# Fitting a helical minibinder to a bacterial hydro-lyase

Our target is a bacterial Fe-S-containing hydro-lyase, or possibly one domain of it: MKHIELPLTDEKIRDLKMGDEVLLSGSILVGRDQAHKRVCDLIDNNQELPVNINGEVIYYMGPSPAKEGDVIGACGPTTSSRMDAFAPKLMDVGLKGMIGKGPRYGDVLKSIIKNKAIYFYSFGGCGALYAQKVIKSDIVAFEDLGPEAIRRLVIKDFPVIVAIDSWGNNIYNRD

We begin with this 63-residue, two-helix minibinder: NKEKKERKKRFKKMEKIAKKQLKKAIKKFKKSKNNPDKREDLKEAKKEFEEEIKEFRELIKEQ

Predicted structure:
């Protein structure tokens, strides 16, 4: 079990290997389909981003509405491959980590290797557990997207697994 | 067969970790006040978990 304080540094990234169990603490971003599309559109048009992506970890999810007294609603991952068309572009502007479920396709593996990034796995069905690890939740961009708004979370001991390390070892790879 | 054995070992480890995390999630639901919305959330969580475990088992079989 490895305990990692965010942000991810190149040293921390080099030491993370496929199959490692990790507890993440610190600040992460949240975004899914529509938020990723908007970020990519801004990048394509050389426009200022509403949030700095450089050095960040993004969690692919849109939470359920928070119940009274809760910091955030259930926050299980969405299927990561829905972001495969967008992820290389975000990594090219400095994204260092992604949290989601399922395999990755297209140029994502090559982009992870090129950019020395990490893909972390989180489990569907564990959203209530993950919500307990969130200390703070703030919407930071695209509020009009509702559940798909970009959020910043402060997390403590958030459990993930390294599914693709920066060396290109992939938990789904048959090689 | 060595590669198939290693991949099977990885996905069995993933399944074990997932079951451990689900057990913790269930414990948190039991500590919450009795609430119909919490029961429905637990039911949906178990369904998603079962689907994900089935997916890992299919990946093991494909080899």
């Amino acid at each position: 079990m490895k305990h990692i304080e965010l942000p991810l540094t190149d040293e921390k990234i080099r030491d993370l290997k496929m199959g490692d169990e990790v507890l993440l603490s610190g600040s992460i971003l949240v975004g899914r389909d529509q938020a990723h599309k908007r970020v990519c559109d801004l990048i394509d048009n050389n426009q200022e981003l509403p949030v700095n992506i450089n050095g960040e970890v993004i969690y692919y999810m849109g939470p359920s509405p928070a119940k009274e007294g809760d910091v955030i609603g259930a926050c299980g991952p969405t299927t990561s491959s829905r972001m495969d068309a967008f992820a290389p572009k975000l990594m090219d502007v400095g994204l260092k980590g992604m949290i989601g479920k399922g395999p990755r396709y297209g140029d994502v593996l090559k982009s992870i290797i090129k950019n020395k990034a990490i893909y972390f796995y989180s489990f569907g069905g564990c959203g209530a557990l993950y919500a307990q690890k969130v200390i703070k939740s703030d919407i930071v961009a695209f509020e009009d997207l509702g559940p798909e708004a970009i959020r910043r979370l402060v997390i403590k001991d958030f459990p993930v697994i390294v599914a693709i390390d920066s060396w290109g070892n992939n938990i789904y790879n048959r090689d | 067969n060595k590669e198939k054995k290693e991949r099977k070992k990885r996905f069995k480890k993933m399944e074990k970790i997932a079951k451990k995390q689900l057990k913790k999630a269930i414990k948190k639901f039991k500590k919450s006040k009795n609430n119909p919305d919490k029961r429905e959330d637990l039911k949906e969580a178990k369904k998603e978990f079962e689907e994900e475990i089935k997916e890992f088992r299919e990946l093991i079989k494909e080899q």

The site to watch on the target runs from a strand bearing Tyr121, through a loop from Phe123 to Cys126, into a helix with Ala128 and Leu129. Around it lie the target's Glu21, Lys67, Pro159 and C-terminal tail. Every structure and every change in binding here comes from prediction, not measurement.

We compare each variant with the working design, meaning the best so far. The starting binder has no reliable placement on the target, so we cannot say what its residues touch.

## Along the binder's two helices

We start with I17E+E48D+E62K, which puts an acid in helix 1, shortens one in helix 2 and reverses a charge near the binder's end. These replacements are predicted to compromise affinity. The binder still lacks a reliable placement, so no contact explains the loss.

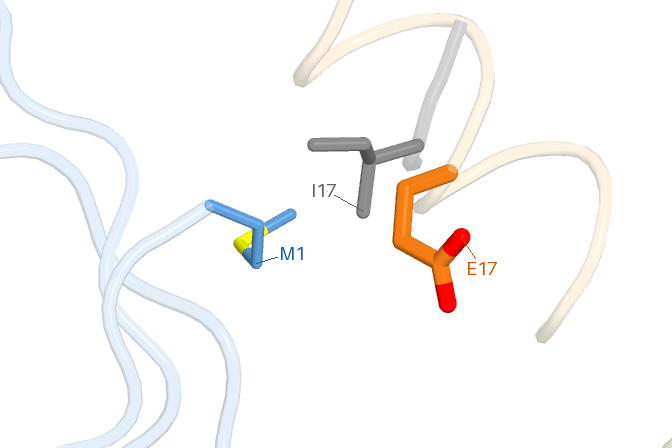
I17E is shown with target Met1, the old binder laid onto the new pose, with the old side chain gray, the new one orange and the target blue. Each close-up shows one of several predicted models, with close polar atoms joined by dashes; only those that persist from model to model count as bonds in the text.

Variant R10T+F49H+E52S puts smaller polar side chains on both helices. Its computed affinity is lower than the working design's. Without a dependable complex, we cannot say why.

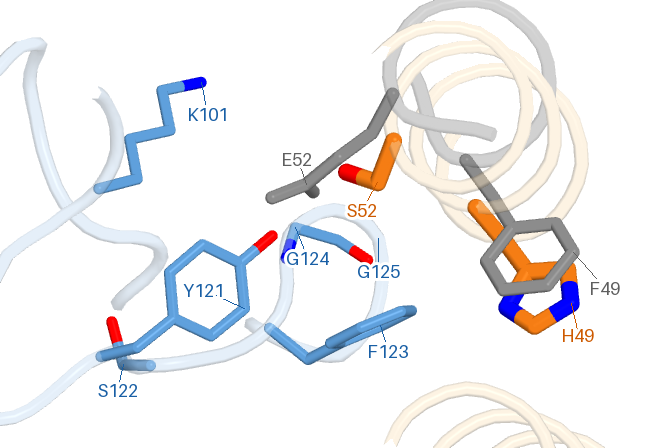
E52S and F49H appear with target Lys101 and Tyr121 through Gly125.

Consider I17L, which keeps a hydrophobic residue in helix 1 and moves its branch point. It probably worsens predicted binding, though the call is uncertain and there are no trustworthy contacts to interpret.

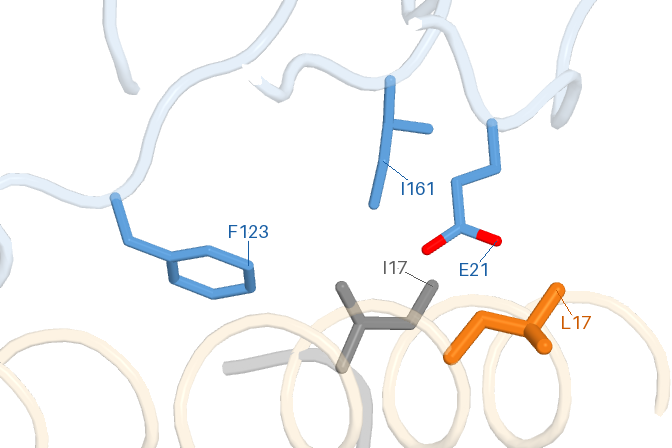
I17L appears with target Glu21, Phe123 and Ile161.

K13I exchanges a positive charge on helix 1 for a branched hydrocarbon. Once it is introduced, the modelled interaction weakens. Where the binder sits remains unresolved, as does the cause.

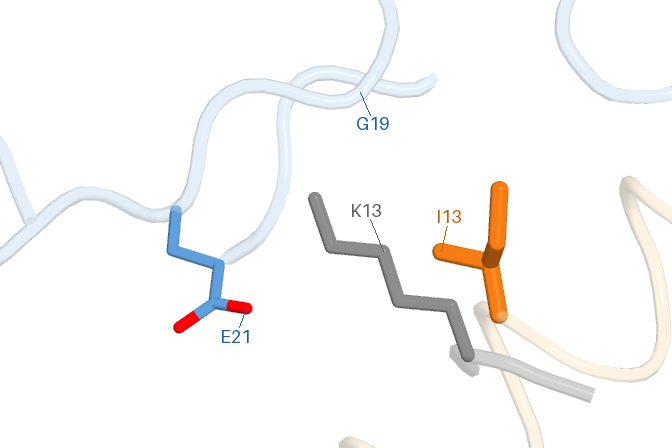
K13I appears with target Gly19 and Glu21.

E48K+F49Y+E52Y reverses a charge and installs two tyrosines, all on helix 2. Carrying these, the binder is expected to attach less firmly. Again, no credible arrangement emerges to tell us why.

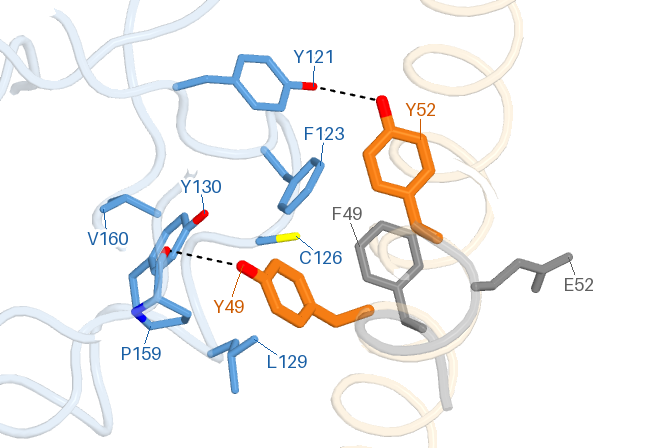
E52Y and F49Y appear with target Tyr121, Phe123, Leu129 and Tyr130, the old binder laid onto the new pose.

R10E+A25Y+A45S reverses a charge on helix 1 and enlarges an alanine on each helix. The combination leaves predicted affinity about the same, and we do not keep it. It does, however, settle into a definite position: binder Glu10 lies against target Ile171, Tyr25 meets target Leu129, and Ser45 hydrogen-bonds to the backbone of target Gly125. A better-defined complex need not mean stronger predicted binding.

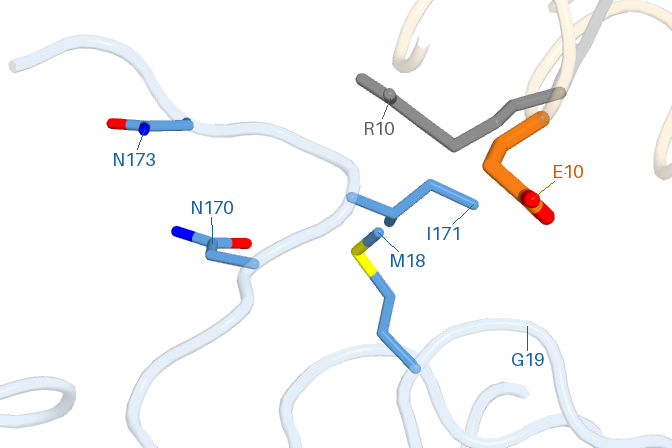
R10E appears with target Met18, Ile171 and Asn173.

Variant E3F+Q21D+K38L trades a charged residue for a hydrophobic one on each helix and adds an acid midway along helix 1. Its computed affinity is lower. The placement is too uncertain to suggest a reason.

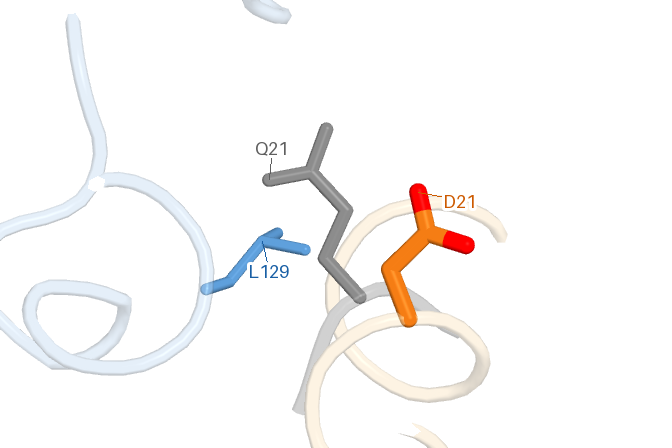
Q21D appears with target Leu129, the old binder laid onto the new pose.

Now consider I17V+E52I+E62R, which trims a helix 1 side chain and removes acids from helix 2 and the binder's end. It worsens modelled binding, with no reliable contacts to account for the change.

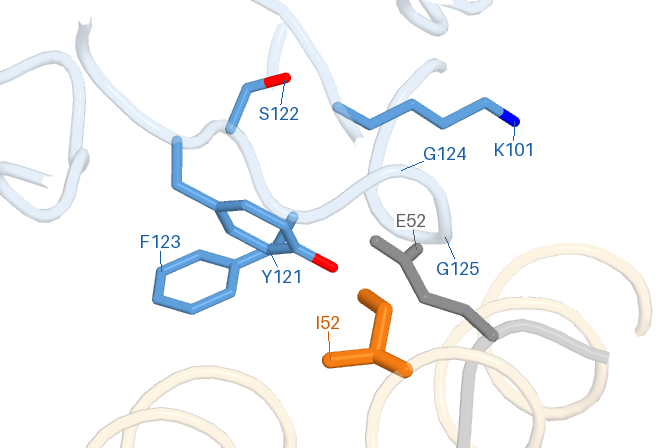
E52I appears with target Lys101 and Tyr121 through Gly125.

## The middle of helix 1 and its surroundings

A25S adds just a hydroxyl to an alanine in helix 1. Once it is introduced, the predicted interaction strengthens, and this becomes our working design. The binder now has a clear position, with Ser25 nestled against target Cys126 and Leu129 and hydrogen-bonded to the backbone of Ala128 and Leu129. The first turn of a helix has backbone amides without partners, so the serine plausibly helps by capping the target's helix.

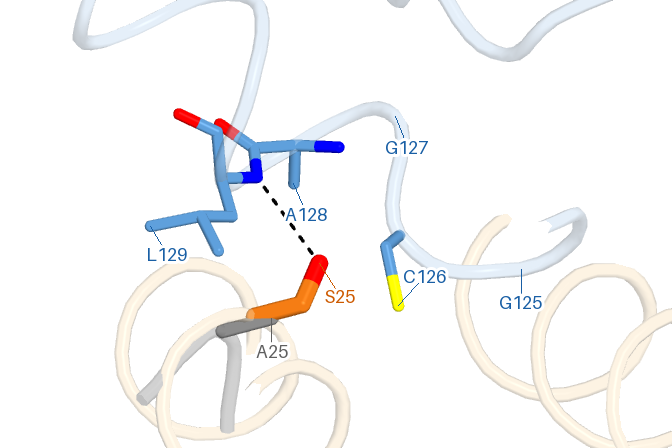
A25S appears with target Gly125 through Leu129.

S25R replaces that serine, which bonds to the backbone of target Ala128 and Leu129, with a long cation. Carrying it, the binder is expected to attach far less firmly. Its defined placement disappears. Size may not be the whole story, since a variant with tyrosine here does find a position; arginine probably also suffers because its side chain cannot accept hydrogen bonds from those amides.

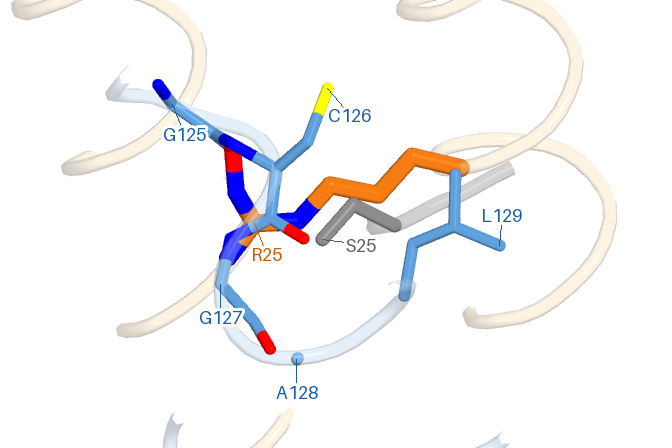
S25R appears with target Gly125 through Leu129.

A18F+F29Y+E52S involves both helices. Binder Ala18 touches target Phe123, and Phe29 touches target Ala128. Binder Glu52 lies against target Lys101, Tyr121 and Phe123, hydrogen-bonding to Tyr121 and the Gly124 backbone. The replacements severely compromise predicted affinity, and the binder can no longer be placed. Crowding at position 18 or losing the glutamate's bonds could be responsible, but we cannot separate the three changes.

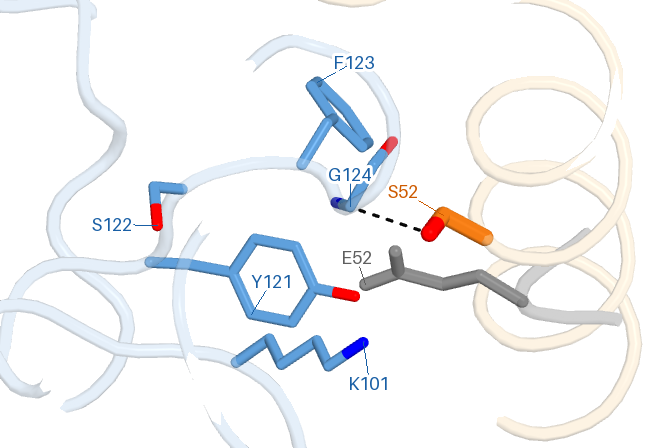
E52S appears with target Lys101 and Tyr121 through Gly124.

Variant K28I+D37E changes Lys28 on helix 1, which rests on target Ala128 and Gln132, and Asp37 on helix 2, which forms a salt bridge with target Lys67. Its computed affinity is far higher, and both replacements join A25S in the working design.

Ile28 keeps the lysine's partners and adds target Leu129, while Glu37 keeps the salt bridge and also lies against Lys67. Binder Gln21 gains contact with target Cys126, although Ser25 stops packing against target Leu129. Isoleucine likely suits this nonpolar patch, and the longer acid may reach its partner more easily, but the credit belongs to the pair.

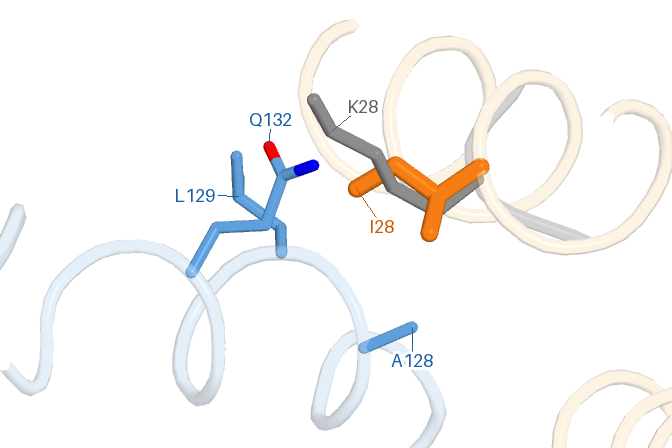
K28I appears with target Ala128, Leu129 and Gln132.

## The target's glycine loop, tail and Phe123 surface

Consider F49H on helix 2, where the phenylalanine only grazes target Gly124, Gly125 and Cys126. It leaves predicted binding essentially alone and is not carried forward. The histidine still brushes the glycines. Binder Lys13 gains packing against target Glu21, while Phe11 loses target Ile171 and Glu52 loses target Lys101. Neither ring at position 49 seems to contribute much.

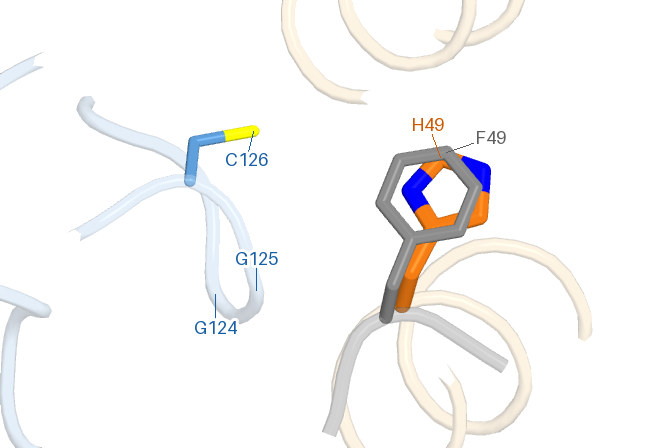
F49H appears with target Gly124, Gly125 and Cys126.

Q21L+F49H pairs that replacement with one on helix 1, where Gln21 touches target Phe123, Cys126, Leu129 and Pro159 and hydrogen-bonds to Tyr130. Once both are introduced, the modelled interaction weakens.

Leu21 retains Phe123, Leu129 and Pro159 but gives up Cys126 and the hydrogen bond, and His49 again skims the glycines. Binder Phe11, Met14 and Ile17 lose their contacts with target Ile171, Phe123 and Ile161, respectively. Since F49H alone is about neutral, the leucine seems costly in this setting, perhaps through the lost bond and looser packing along helix 1.

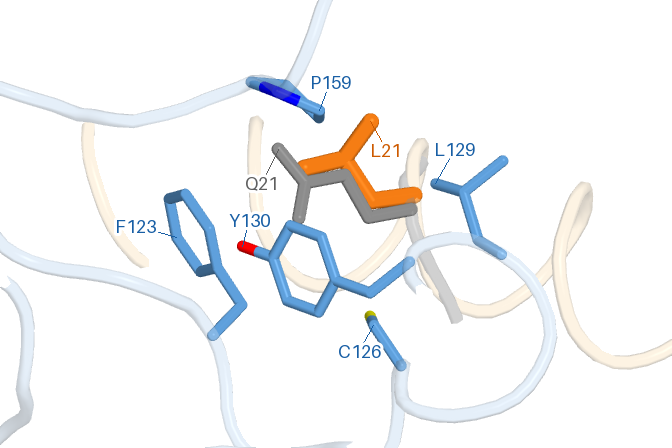
Q21L appears with target Phe123, Cys126, Leu129, Tyr130 and Pro159.

Next is R10V+F56E. Arg10 on helix 1 lies against target Met18 and Ile171 and hydrogen-bonds to the backbone of Ile171 and Asn173. Phe56 on helix 2 meets target Tyr121 and Phe123. Carrying the pair, the binder is expected to attach less firmly.

Val10 touches only target Gly19, and Glu56 contacts and hydrogen-bonds to target Tyr121 and Tyr172, leaving Phe123. Binder Arg7, Lys13 and Leu59 gain contacts, but Ile17 and Glu52 lose packing against target Phe123 and Tyr121, respectively. The new interactions apparently do not repay the loss of the arginine's backbone bonds and the aromatic packing.

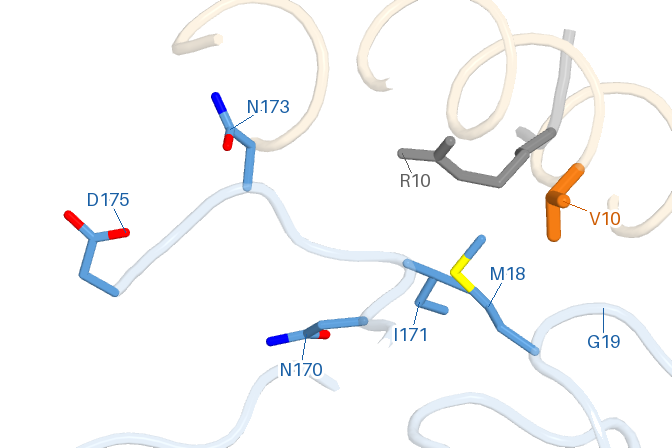
R10V appears with target Met18, Gly19, Ile171 and Asn173.

F11I+Q21W alters two helix 1 residues: Phe11, which rests on target Ile171 and Tyr172, and Gln21, with its packing around target Phe123 and its bond to Tyr130. These replacements sharply compromise predicted affinity.

Ile11 has no lasting contact with the target. Trp21 spreads across target Glu21, Phe123, Leu129 and Pro159 through Ile161, yet binder Ser25 loses a hydrogen bond to the backbone of target Cys126, and binder Lys38 comes close to the like-charged target Lys67. The bulky ring may shift the binder while the smaller residue releases the target's tail, though neither change is tested alone.

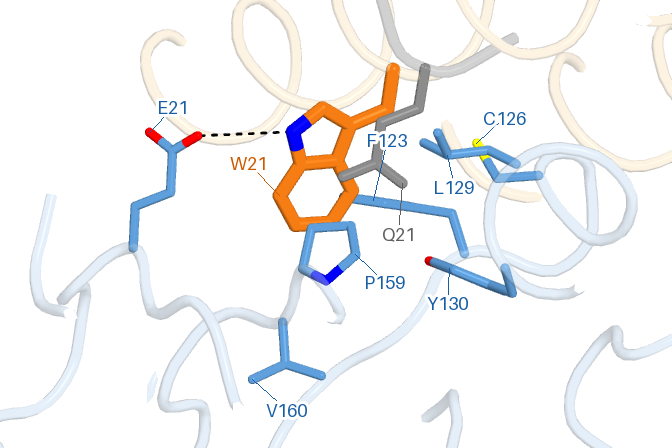
Q21W appears with target Glu21, Phe123, Leu129, Pro159 and Val160.

Variant K13R+Q21L+L22Y stays on helix 1. Lys13 forms a salt bridge with target Glu21, binder Gln21 sits by target Phe123 and bonds to Tyr130, and Leu22 only skims target Gly125 and Cys126. Its computed affinity is higher, and all three replacements are kept.

Arg13 preserves the salt bridge and adds packing against the same glutamate. Leu21 sits on target Phe123, Leu129 and Pro159, and Tyr22 settles against target Gly125. Binder Ser25 regains its packing on Leu129, while Met14, Ile17 and Lys24 lose target Phe123, Ile161 and Leu129, respectively. Glycine leaves backbone exposed for a flat ring to cover, which may favor the tyrosine. Because Q21L also occurs in a variant with weaker predicted binding, its companions here may supply the gain or make leucine fit better.

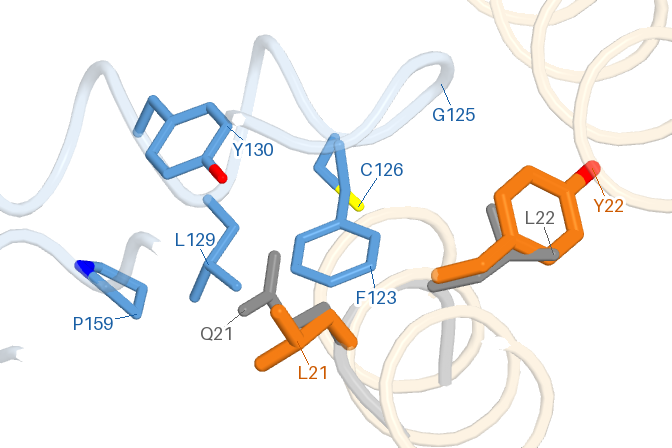
Q21L and L22Y appear with target Phe123, Gly125, Leu129 and Pro159.

## The interface as a whole

The best design overall carries K13R+Q21L+L22Y+A25S+K28I+D37E: NKEKKERKKRFKRMEKIAKKLYKKSIKIFKKSKNNPEKREDLKEAKKEFEEEIKEFRELIKEQ

It is predicted to bind far better than the starting design, with a confidently modelled interface.

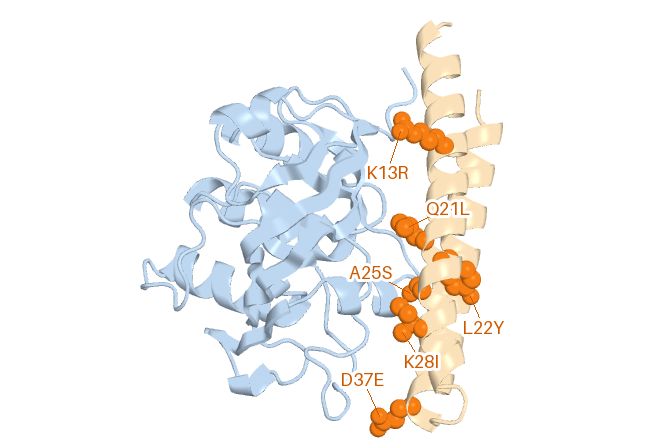
The final complex shows the target in pale blue and the binder in pale orange, with side chains that differ from the start as orange spheres.

So what does this target want? The predictions favor a small hydrogen-bonding side chain at binder position 25, facing the start of the target's helix; serine there is the only replacement that helps when tested alone. Around it, they favor a nonpolar surface, with Leu21, Ile28 and Phe29 covering target Phe123, Ala128, Leu129 and Pro159, and Tyr22 against target Gly125. Binder Ile17, Ala18 and Phe56 complete the packing around Phe123, and Phe11 covers target Ile171 and Tyr172.

The favored polar residues are long ones. Binder Arg13 and Glu37 face target Glu21 and Lys67, Arg10 reaches the backbone of the target's tail, and Glu48 and Glu52 bond to the backbone of its glycine loop. These preferences rest largely on modelled contacts and grouped replacements, so they are less certain individually.

The predictions argue against arginine at position 25 and, in the starting binder, isoleucine at 13. They also disfavor the combinations that put large rings at 18 or 21, or that strip away Phe11, Glu52 or Phe56. On this surface, they favor side chains that add packing while preserving the hydrogen bonds to the target's backbone.